# Fitting a nanobody to a Veg family protein

How does a binder cover greasy side chains without stranding the polar groups between them? That was the problem posed by a Veg family protein from a Lachnospiraceae bacterium, whose surface mixes leucine, isoleucine and methionine with charges and backbone groups available for hydrogen bonding.

Here is the target: MRQPANMCRIYNLILNNIGKRVTVRENRGRNRYDTSEGIITEMHPYVFCVKVEGDFPETSKEVSYSYTDVLIKDVELRF

And here is the starting nanobody: DVQLQESGGGLVQAGGSLRLSCAASGSIEDLQAIGWWRQAPGKEREFVARITSTGDTLLADSVKGRFTISIDSAENTLALQMNRLKPEDTAVYYCFAIKRSSYWGQGTQVTVSS

In silico complex, binder last:
Amino acid sequence: MRQPANMCRIYNLILNNIGKRVTVRENRGRNRYDTSEGIITEMHPYVFCVKVEGDFPETSKEVSYSYTDVLIKDVELRF
Amino acid sequence: DVQLQESGGGLVQAGGSLRLSCAASGSIEDLQAIGWWRQAPGKEREFVARITSTGDTLLADSVKGRFTISIDSAENTLALQMNRLKPEDTAVYYCFAIKRSSYWGQGTQVTVSS
């Protein structure tokens, strides 16, 4: 099985925080960042899912992020 | 793929206890994580508890001290012992597992009357 050690660490970090609230900061380019609050709900081999809070509970949506995006810091997670 | 089936839900008075079980189609020892989420009517899914393959356990703050999560290796089942139940514990309880992907059961209803 071939995976970089940094990718395994990111996968395991997310695995160990299943169920916790998370702050997600996304780089939109040109030093623009979007910040969301959510809860990690699912994991898959290359992506994980976050139920991201909207302004109202009924506006929540599932968003997928790749582990690669976390690795290159295009997506940053705070637990 | 991992198939999960919950059982043990029902109606109980506040202060009572219930024990939920989750049967898995493959060996639970091969899972990266297994646990419980719940969803009350009109609310988002809420994390309850999980165990990882290294034996690390995590319970949500709302259930600490009242709920216990465990694996019965002989029966290949996950259990959630729920004590001192409150009306706010009323929800559908879903078993979930992670083996590279996430898998979910169909849920079992727990209703706690005041």
């Amino acid at each position: 099985m071939r995976q970089p050690a940094n990718m395994c660490r990111i996968y395991n970090l997310i695995l160990n925080n299943i169920g916790k609230r998370v702050t997600v900061r996304e780089n939109r380019g040109r030093n623009r960042y979007d910040t969301s609050e959510g809860i990690i709900t699912e994991m898959h081999p290359y992506v994980f899912c976050v139920k991201v809070e909207g302004d109202f509970p009924e506006t929540s949506k599932e968003v997928s992020y790749s582990y690669t995006d976390v690795l290159i810091k295009d997506v940053e997670l705070r637990f | 793929d991992v198939q999960l089936q919950e059982s043990g839900g029902g109606l109980v008075q506040a202060g009572g206890s219930l024990r939920l079980s989750c049967a898995a189609s493959g060996s639970i020892e091969d899972l990266q994580a297994i646990g419980w989420w719940r969803q009350a009517p009109g609310k988002e899914r809420e994390f309850v508890a999980r165990i990882t393959s290294t034996g690390d356990t995590l319970l949500a703050d709302s259930v600490k001290g009242r709920f216990t999560i465990s694996i019965d290796s002989a029966e290949n089942t996950l259990a959630l012992q729920m004590n001192r139940l409150k009306p706010e514990d009323t929800a559908v309880y879903y078993c979930f597992a992670i083996k590279r992907s996430s898998y979910w059961g169909q849920g079992t209803q727990v209703t706690v009357s005041s």

Every structure and binding outcome here was computed, not measured. Numbering runs sequentially along each chain, without an antibody scheme. Substitutions were always in the binder, and each mutant was built on and compared with the best design so far, which I'll call the baseline.

## Gln32Arg, Phe96Arg, Ser102Leu

In CDR1, Gln32 hydrogen-bonded to target Tyr11 and lay against it and Leu15. In CDR3, Phe96 met target Ile18, while Ser102 rested on target Glu42 and bonded to the Met43 backbone.

Versus the baseline, this mutant was predicted to bind far more weakly. It could not be placed reliably on the target. Perhaps arginine's charge suited the hydrophobic patch poorly.

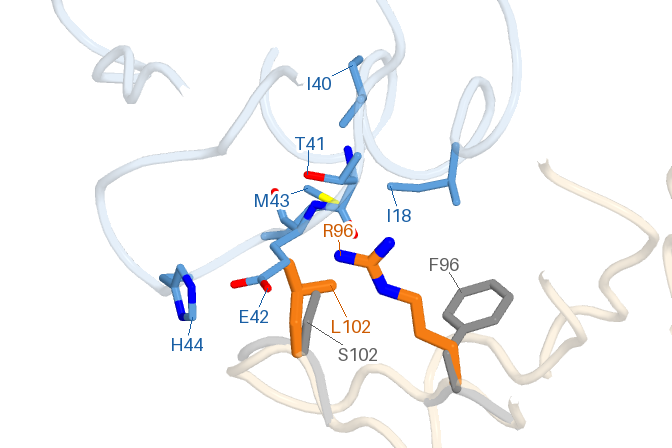
Ser102Leu and Phe96Arg overlaid on the earlier pose near target Ile18, Glu42 and Met43, with old side chains gray, new ones orange and target residues blue. The close-ups each come from a single predicted structure, whose polar contacts are dashed; a bond that most other predictions lack is treated as absent in the text.

## Arg50Lys, Arg100Lys, Ser101Thr, Ser102Arg

Arg50, in CDR2, bonded to the backbone of target Asn16. In CDR3, Arg100 and Ser101 brushed target Met43 through Pro45, beside Ser102's backbone pairing.

The computed verdict on binding: much worse. No dependable pose emerged. Lysine may not replace arginine's forked hydrogen-bond donor, or Arg102 may have crowded the target strand.

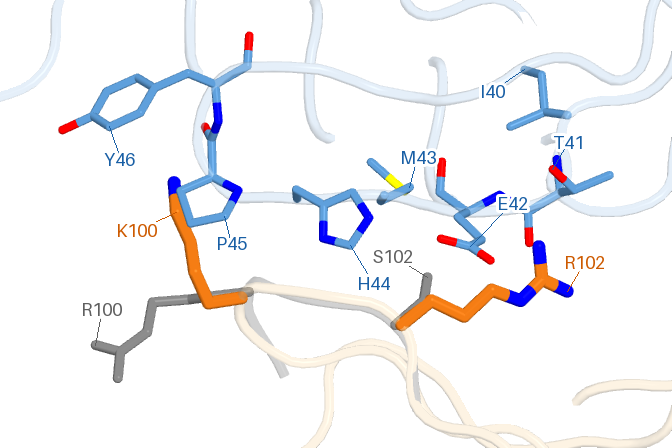
Ser102Arg and Arg100Lys overlaid on the earlier pose near target Glu42 through Pro45.

## Phe96Tyr, Arg100Ala

Phe96 leaned on target Ile18, while Arg100 only grazed target Tyr11 and Met43 through Pro45.

Note that this pair was expected to strengthen the complex greatly, and it became the baseline. Tyr96 bonded to the backbone of target Thr41, and the Ala100 backbone to target Tyr11. In the framework, Trp104 gained a bond to target Glu42, while Trp37 left target Ile40. The added hydroxyl, the removal of a bulky charge, or both could have helped.

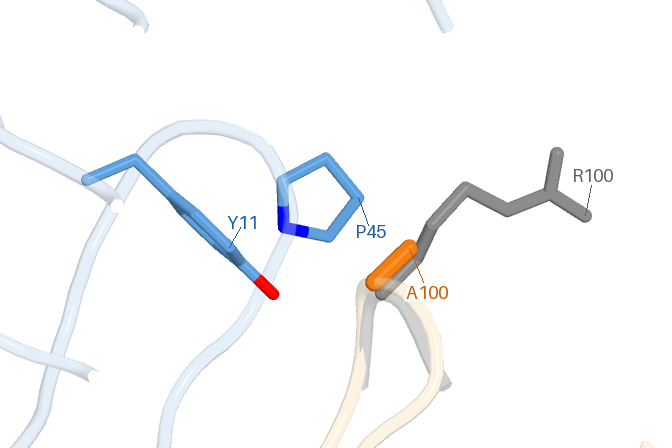
Arg100Ala beside target Tyr11 and Pro45.

## Arg50Lys, Leu58Val, Tyr96Leu

Arg50 and Tyr96 held the target backbone at Asn16 and Thr41, and Leu58, in CDR2, lay against target Lys20.

Consider the three together: predicted affinity fell far below the baseline. The binding geometry was uncertain, but leucine cannot supply tyrosine's hydroxyl, and both backbone bonds may have suffered.

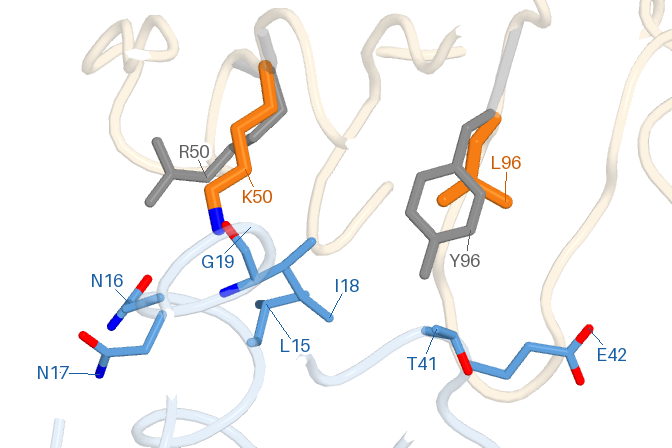
Arg50Lys and Tyr96Leu overlaid on the earlier pose near target Asn16, Ile18 and Thr41.

## Tyr96Val, Ile98Leu, Ser102Gly

Ile98, in CDR3, nestled among target Leu15, Ile18 and Met43. Tyr96 and Ser102 bonded to the neighboring target strand.

Against the baseline, this was a much weaker binder in prediction, with no trustworthy placement. Reshaping the hydrophobic contact while loosening the loop may have spoiled the fit.

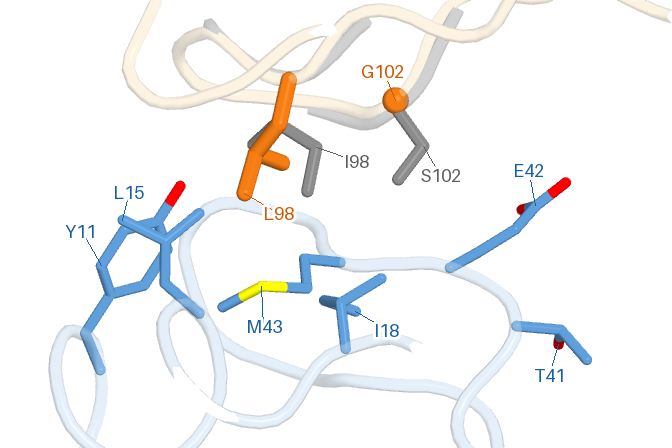
Ile98Leu and Ser102Gly overlaid on the earlier pose near target Leu15, Ile18 and Met43.

## Arg50Thr, Ser101Leu, Ser102Tyr

Arg50 reached the backbone of target Asn16, Ser101 skimmed target Met43 through Pro45, and Ser102 paired with target Met43.

The verdict on modelled binding: sharply worse. Without a reliable pose, I can only suggest that threonine was too short, or the serines' replacements too large.

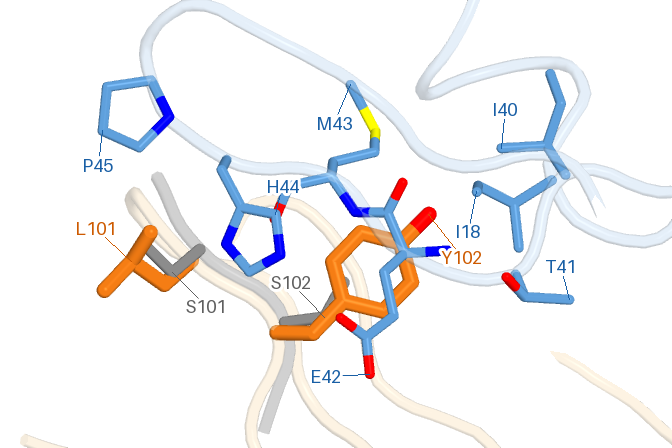
Ser102Tyr and Ser101Leu overlaid on the earlier pose near target Glu42, Met43 and His44.

## Ala100Gly, Ser101Thr

Ala100 bonded through its backbone to target Tyr11, and Ser101 sat lightly against target Met43 through Pro45.

These substitutions were expected to leave the complex about as strong, so the baseline stayed. Thr101 bonded to target His44 and the Met43 backbone, but Gly100 lost the bond to target Tyr11. Gain and loss may have cancelled.

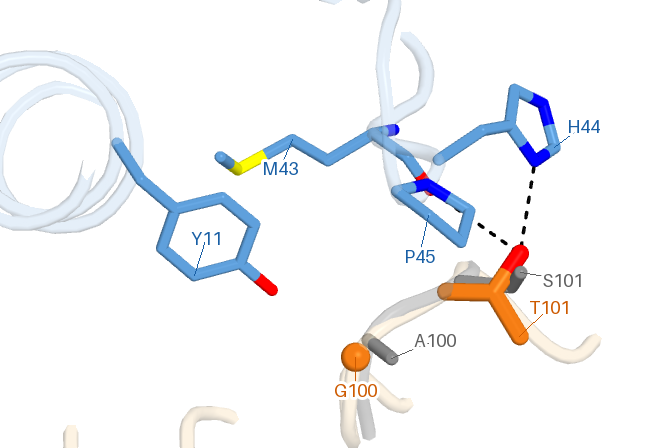
Ser101Thr and Ala100Gly beside target Tyr11, Met43 and His44.

## Thr52Val, Ala100Met, Ser101Thr

Thr52, in CDR2, just reached target Asn16. Ala100 still bonded to target Tyr11, and Ser101 grazed target His44 and its neighbors.

Take these together, and predicted affinity rose, giving a new baseline. Thr101 bonded to target His44, while Val52 and Met100 made only glancing contacts. Elsewhere, framework Phe47 gained target Ile39, Leu58 gained target Gly19, and Arg50 added a bond to the backbone of target Ile18. The benefit may have come from resettling the whole interface.

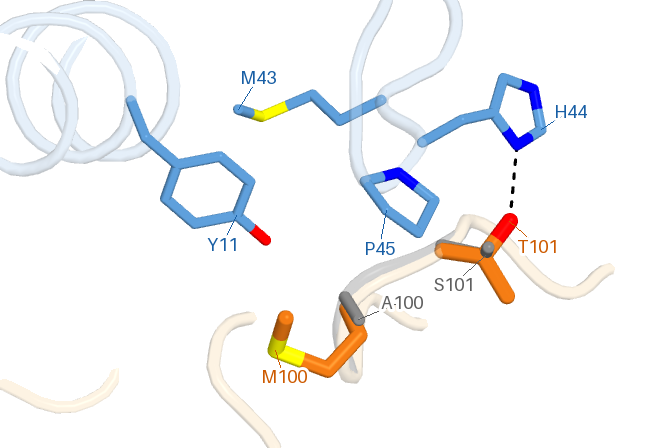
Ala100Met and Ser101Thr beside target Tyr11, His44 and Pro45.

## Gln32Asp, Val52Ile, Tyr96Phe, Met100Gly

Gln32 engaged target Tyr11 and Leu15, and Tyr96 bonded to target Thr41. Val52 and Met100 hardly touched the target.

Versus the baseline, this mutant was predicted to bind about equally well, and was not kept. Asp32 preserved glutamine's contacts, Ile52 pressed against target Asn16, and the Gly100 backbone bonded to target Tyr11. Phe96 traded the hydrogen bond for contact with target Ile18, and Phe47 lost target Ile39. The exchanges apparently balanced.

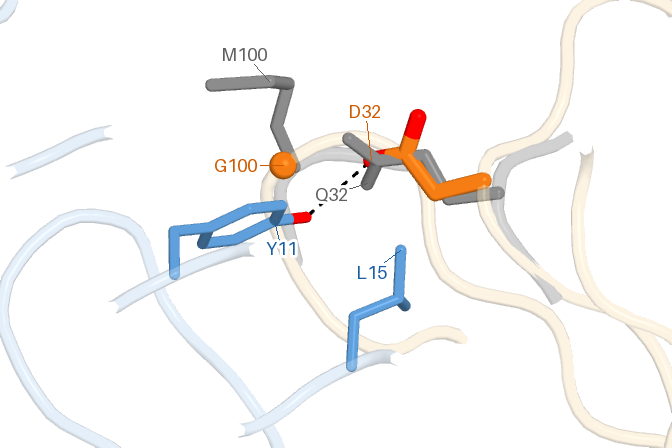
Gln32Asp and Met100Gly beside target Tyr11 and Leu15.

## Glu29Arg, Val52Ile, Ser53Asn, Thr101Ser

Glu29 in CDR1 and Ser53 in CDR2 had no steady target partner. Val52 brushed target Leu15 and Asn16, and Thr101 bonded to target His44.

The computed verdict on binding: improved, and all four were carried forward. Ile52 settled against target Asn16, Asn53 grazed target Leu15, Arg29 stayed unengaged, and Ser101 gave up threonine's bond. Isoleucine's reach may have helped, but it also appeared in the preceding tie, so the contacts don't fully explain this gain.

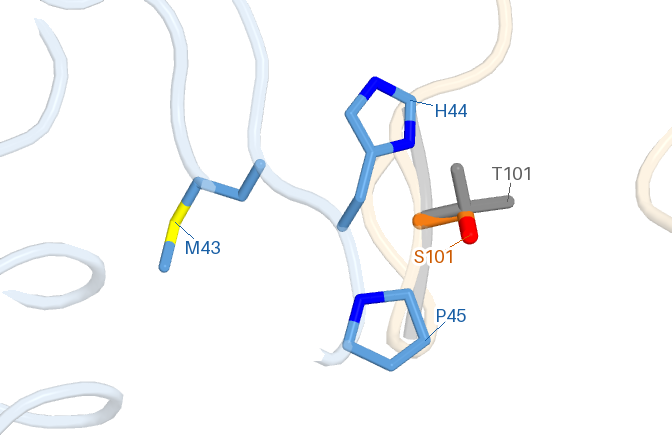
Thr101Ser beside target Met43, His44 and Pro45.

## Gln32Lys, Asn53Arg, Gly55Asp, Tyr96Phe

Gln32 bonded to target Tyr11, Asn53 skimmed target Leu15, and CDR2's Gly55 made no lasting contact. In this baseline, Tyr96 merely brushed target Ile18.

Note that this set was expected to weaken the complex greatly. Lys32 kept its packing but lost the hydrogen bond, and framework Arg45 lost its backbone bond to target Lys51. Phe96 rested on target Ile18, while Arg53 and Asp55 added no contacts. The lost bonds are plausible causes.

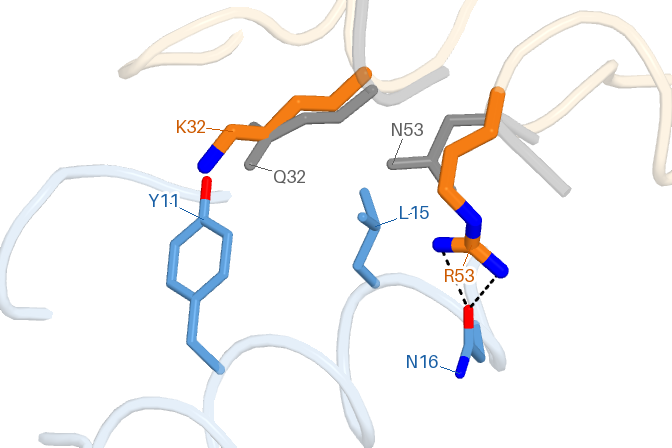
Gln32Lys and Asn53Arg beside target Tyr11, Leu15 and Asn16.

## Arg50Ala, Tyr96Leu, Met100Ser

Arg50 now bridged the target backbone at Asn16 and Ile18, whereas Tyr96 and Met100 touched the target lightly.

Consider these smaller side chains: modelled affinity dropped far below the baseline, with no convincing pose. Alanine cannot form arginine's bridge, which makes it a natural suspect.

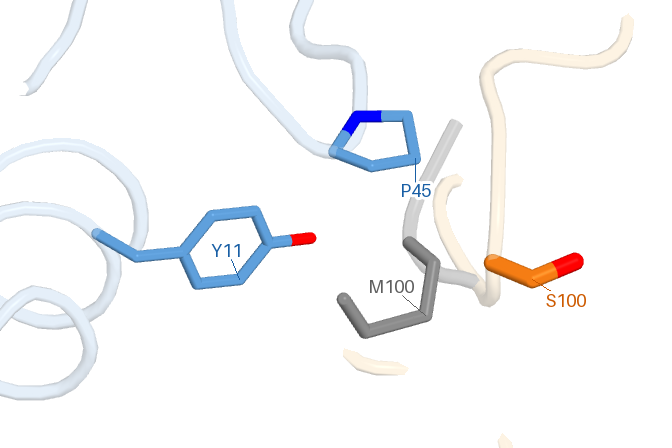
Met100Ser overlaid on the earlier pose near target Tyr11 and Pro45.

## Gln32Val, Ile52His, Met100Ile, Ser101Leu

Gln32 and Ile52 met the target helix at Tyr11, Leu15 and Asn16. Met100 and Ser101 skirted target Met43 through Pro45.

Compared with the baseline, this mutant was predicted to be far weaker, and its placement was unresolved. Valine's side chain cannot hydrogen-bond, though any of the four might have contributed.

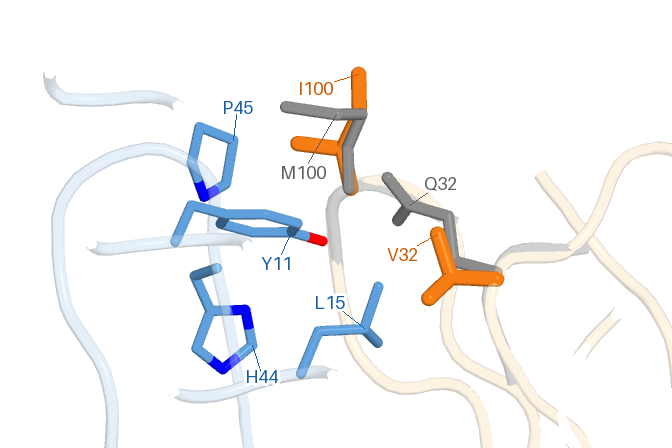
Met100Ile and Gln32Val overlaid on the earlier pose near target Tyr11, Leu15 and Pro45.

## Ser101Gly, Ser102Lys

Ser101 made only faint contacts, while Ser102 lay on target Glu42 and paired with target Met43.

The verdict on predicted binding: much worse, with no reliable pose. A nearby glutamate did not ensure a welcome for lysine, perhaps because close backbone pairing leaves little room. Glycine may also have loosened the loop.

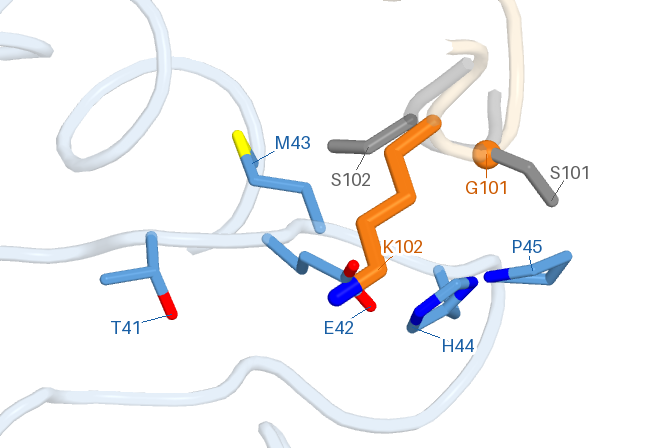
Ser102Lys and Ser101Gly overlaid on the earlier pose near target Glu42, Met43 and His44.

## Gln32Arg, Leu58Ile, Ser101Thr, Ser102Pro

Gln32 bonded to target Tyr11, Leu58 covered target Gly19, and the serines ran alongside target Met43.

These substitutions were expected to weaken the complex severely, and no clear arrangement emerged. Proline lacks both a backbone amide hydrogen and a hydroxyl, so it plausibly disrupted the strand pairing.

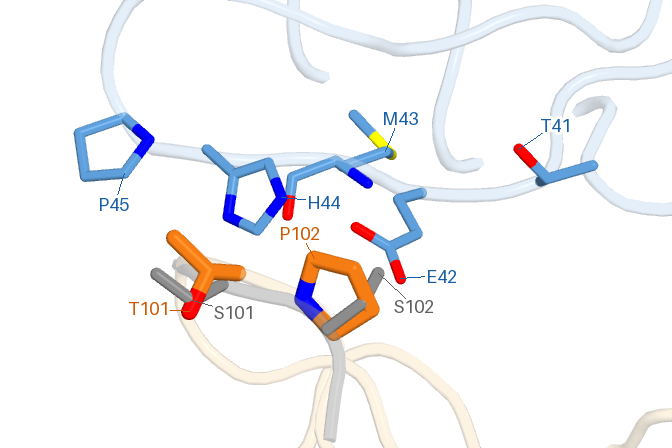
Ser102Pro and Ser101Thr overlaid on the earlier pose near target Glu42, Met43 and His44.

## Arg50Lys, Ile52Gln

Arg50 bonded to the target backbone at Asn16 and Ile18, and Ile52 leaned on that same asparagine.

Take this CDR2 pair: computed affinity was far lower than the baseline's, and the pose was uncertain. Keeping the positive charge was not enough, suggesting that arginine's geometry, isoleucine's packing, or both mattered.

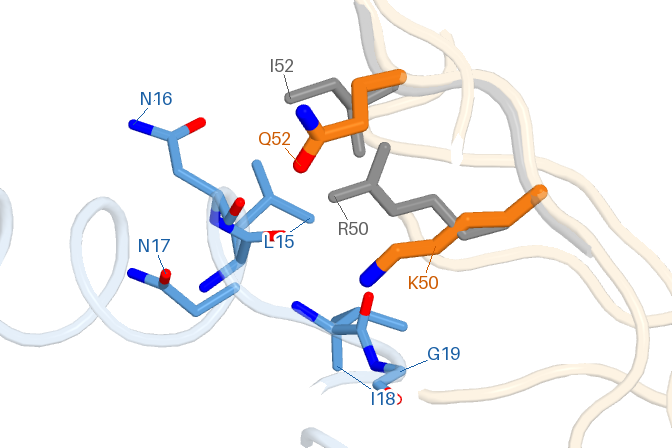
Arg50Lys and Ile52Gln overlaid on the earlier pose near target Asn16 and Ile18.

## Leu58Val, Ile98Val, Ser101Gly, Ser102Gly

Leu58 covered target Gly19, Ile98 spanned target Leu15, Ile18 and Met43, and the serines lay beside target Met43.

Versus the baseline, the trimmed mutant was predicted to bind far more weakly. Val58 only grazed target Lys20, Val98 lost target Ile18, and Gly101 remained peripheral. Gly102 kept just the backbone-to-backbone bond. Among other shifts, Tyr96 bonded to target Met43, but Trp37 and Phe47 left target Ile39, and Arg50 approached the like-charged target Lys20. Thinner packing probably contributed.

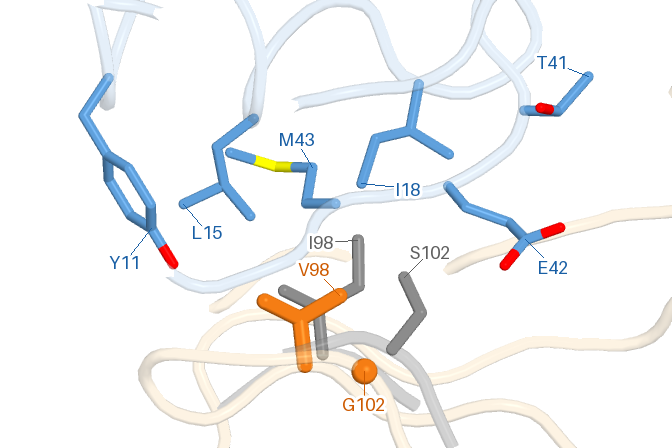
Ile98Val and Ser102Gly beside target Leu15, Ile18, Glu42 and Met43.

## Tyr96Trp, Ile98Met

Tyr96 brushed target Ile18, which Ile98 covered along with target Leu15 and Met43.

The computed verdict on binding: far worse. Trp96 now rested on target Ile18, while Met98 kept only the other two partners. Gln32 lost its packing against target Tyr11, Trp37 left target Ile39, and Arg45 lost its bond to target Lys51. The larger ring may have shifted the binder.

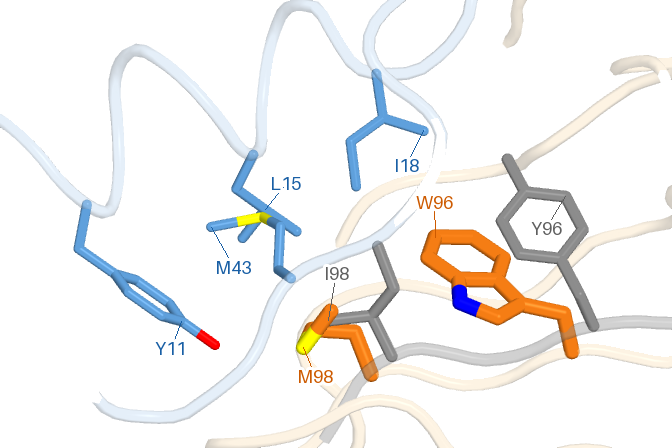
Ile98Met and Tyr96Trp beside target Tyr11, Leu15, Ile18 and Met43.

## Glu29Arg, Thr52Ile, Ser53Asn, Phe96Tyr, Arg100Met

The best design carried these five substitutions. Its interface was modelled confidently, and it was predicted to bind far better than the start.

Here is its sequence: DVQLQESGGGLVQAGGSLRLSCAASGSIRDLQAIGWWRQAPGKEREFVARIINTGDTLLADSVKGRFTISIDSAENTLALQMNRLKPEDTAVYYCYAIKMSSYWGQGTQVTVSS

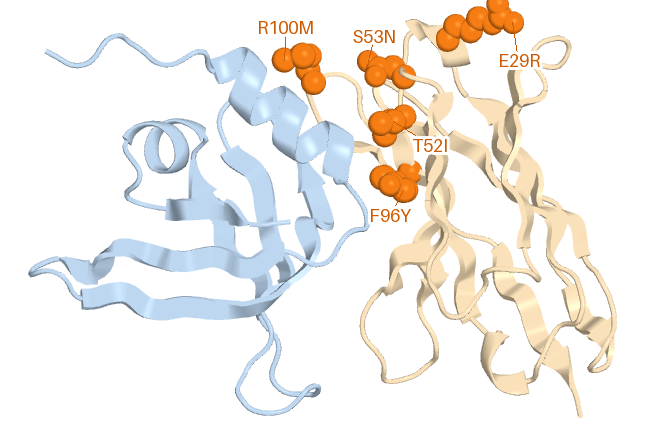
The final complex, with the target pale blue, the binder pale orange and side chains that differ from the start as orange spheres.

So what does this target want? Substitutions always came in groups, so my assignments are inferences. The predictions favored isoleucine at binder position 98, covering target Leu15, Ile18 and Met43, flanked by partners for the target backbone: Arg50 at Asn16 and Ile18, and the small, hydroxyl-bearing Ser102 at Met43. Every mutant altering any of these three fared far worse, even with conservative replacements.

They also favored a hydrogen-bond acceptor at 32, glutamine or aspartate, facing target Tyr11, with isoleucine at 52, leucine at 58, and tyrosine or possibly phenylalanine at 96. The framework mattered too: Trp37 and Phe47 covered target Ile39, Glu44 formed a salt bridge with target Lys51, and Trp104 bonded to target Glu42. Binder position 100 accommodated alanine, glycine or methionine, and 101 serine or threonine.

On these predictions, avoid positive charge at 32, aliphatic or oversized residues at 96, and giving up bonds to the target's backbone at 50 or 102.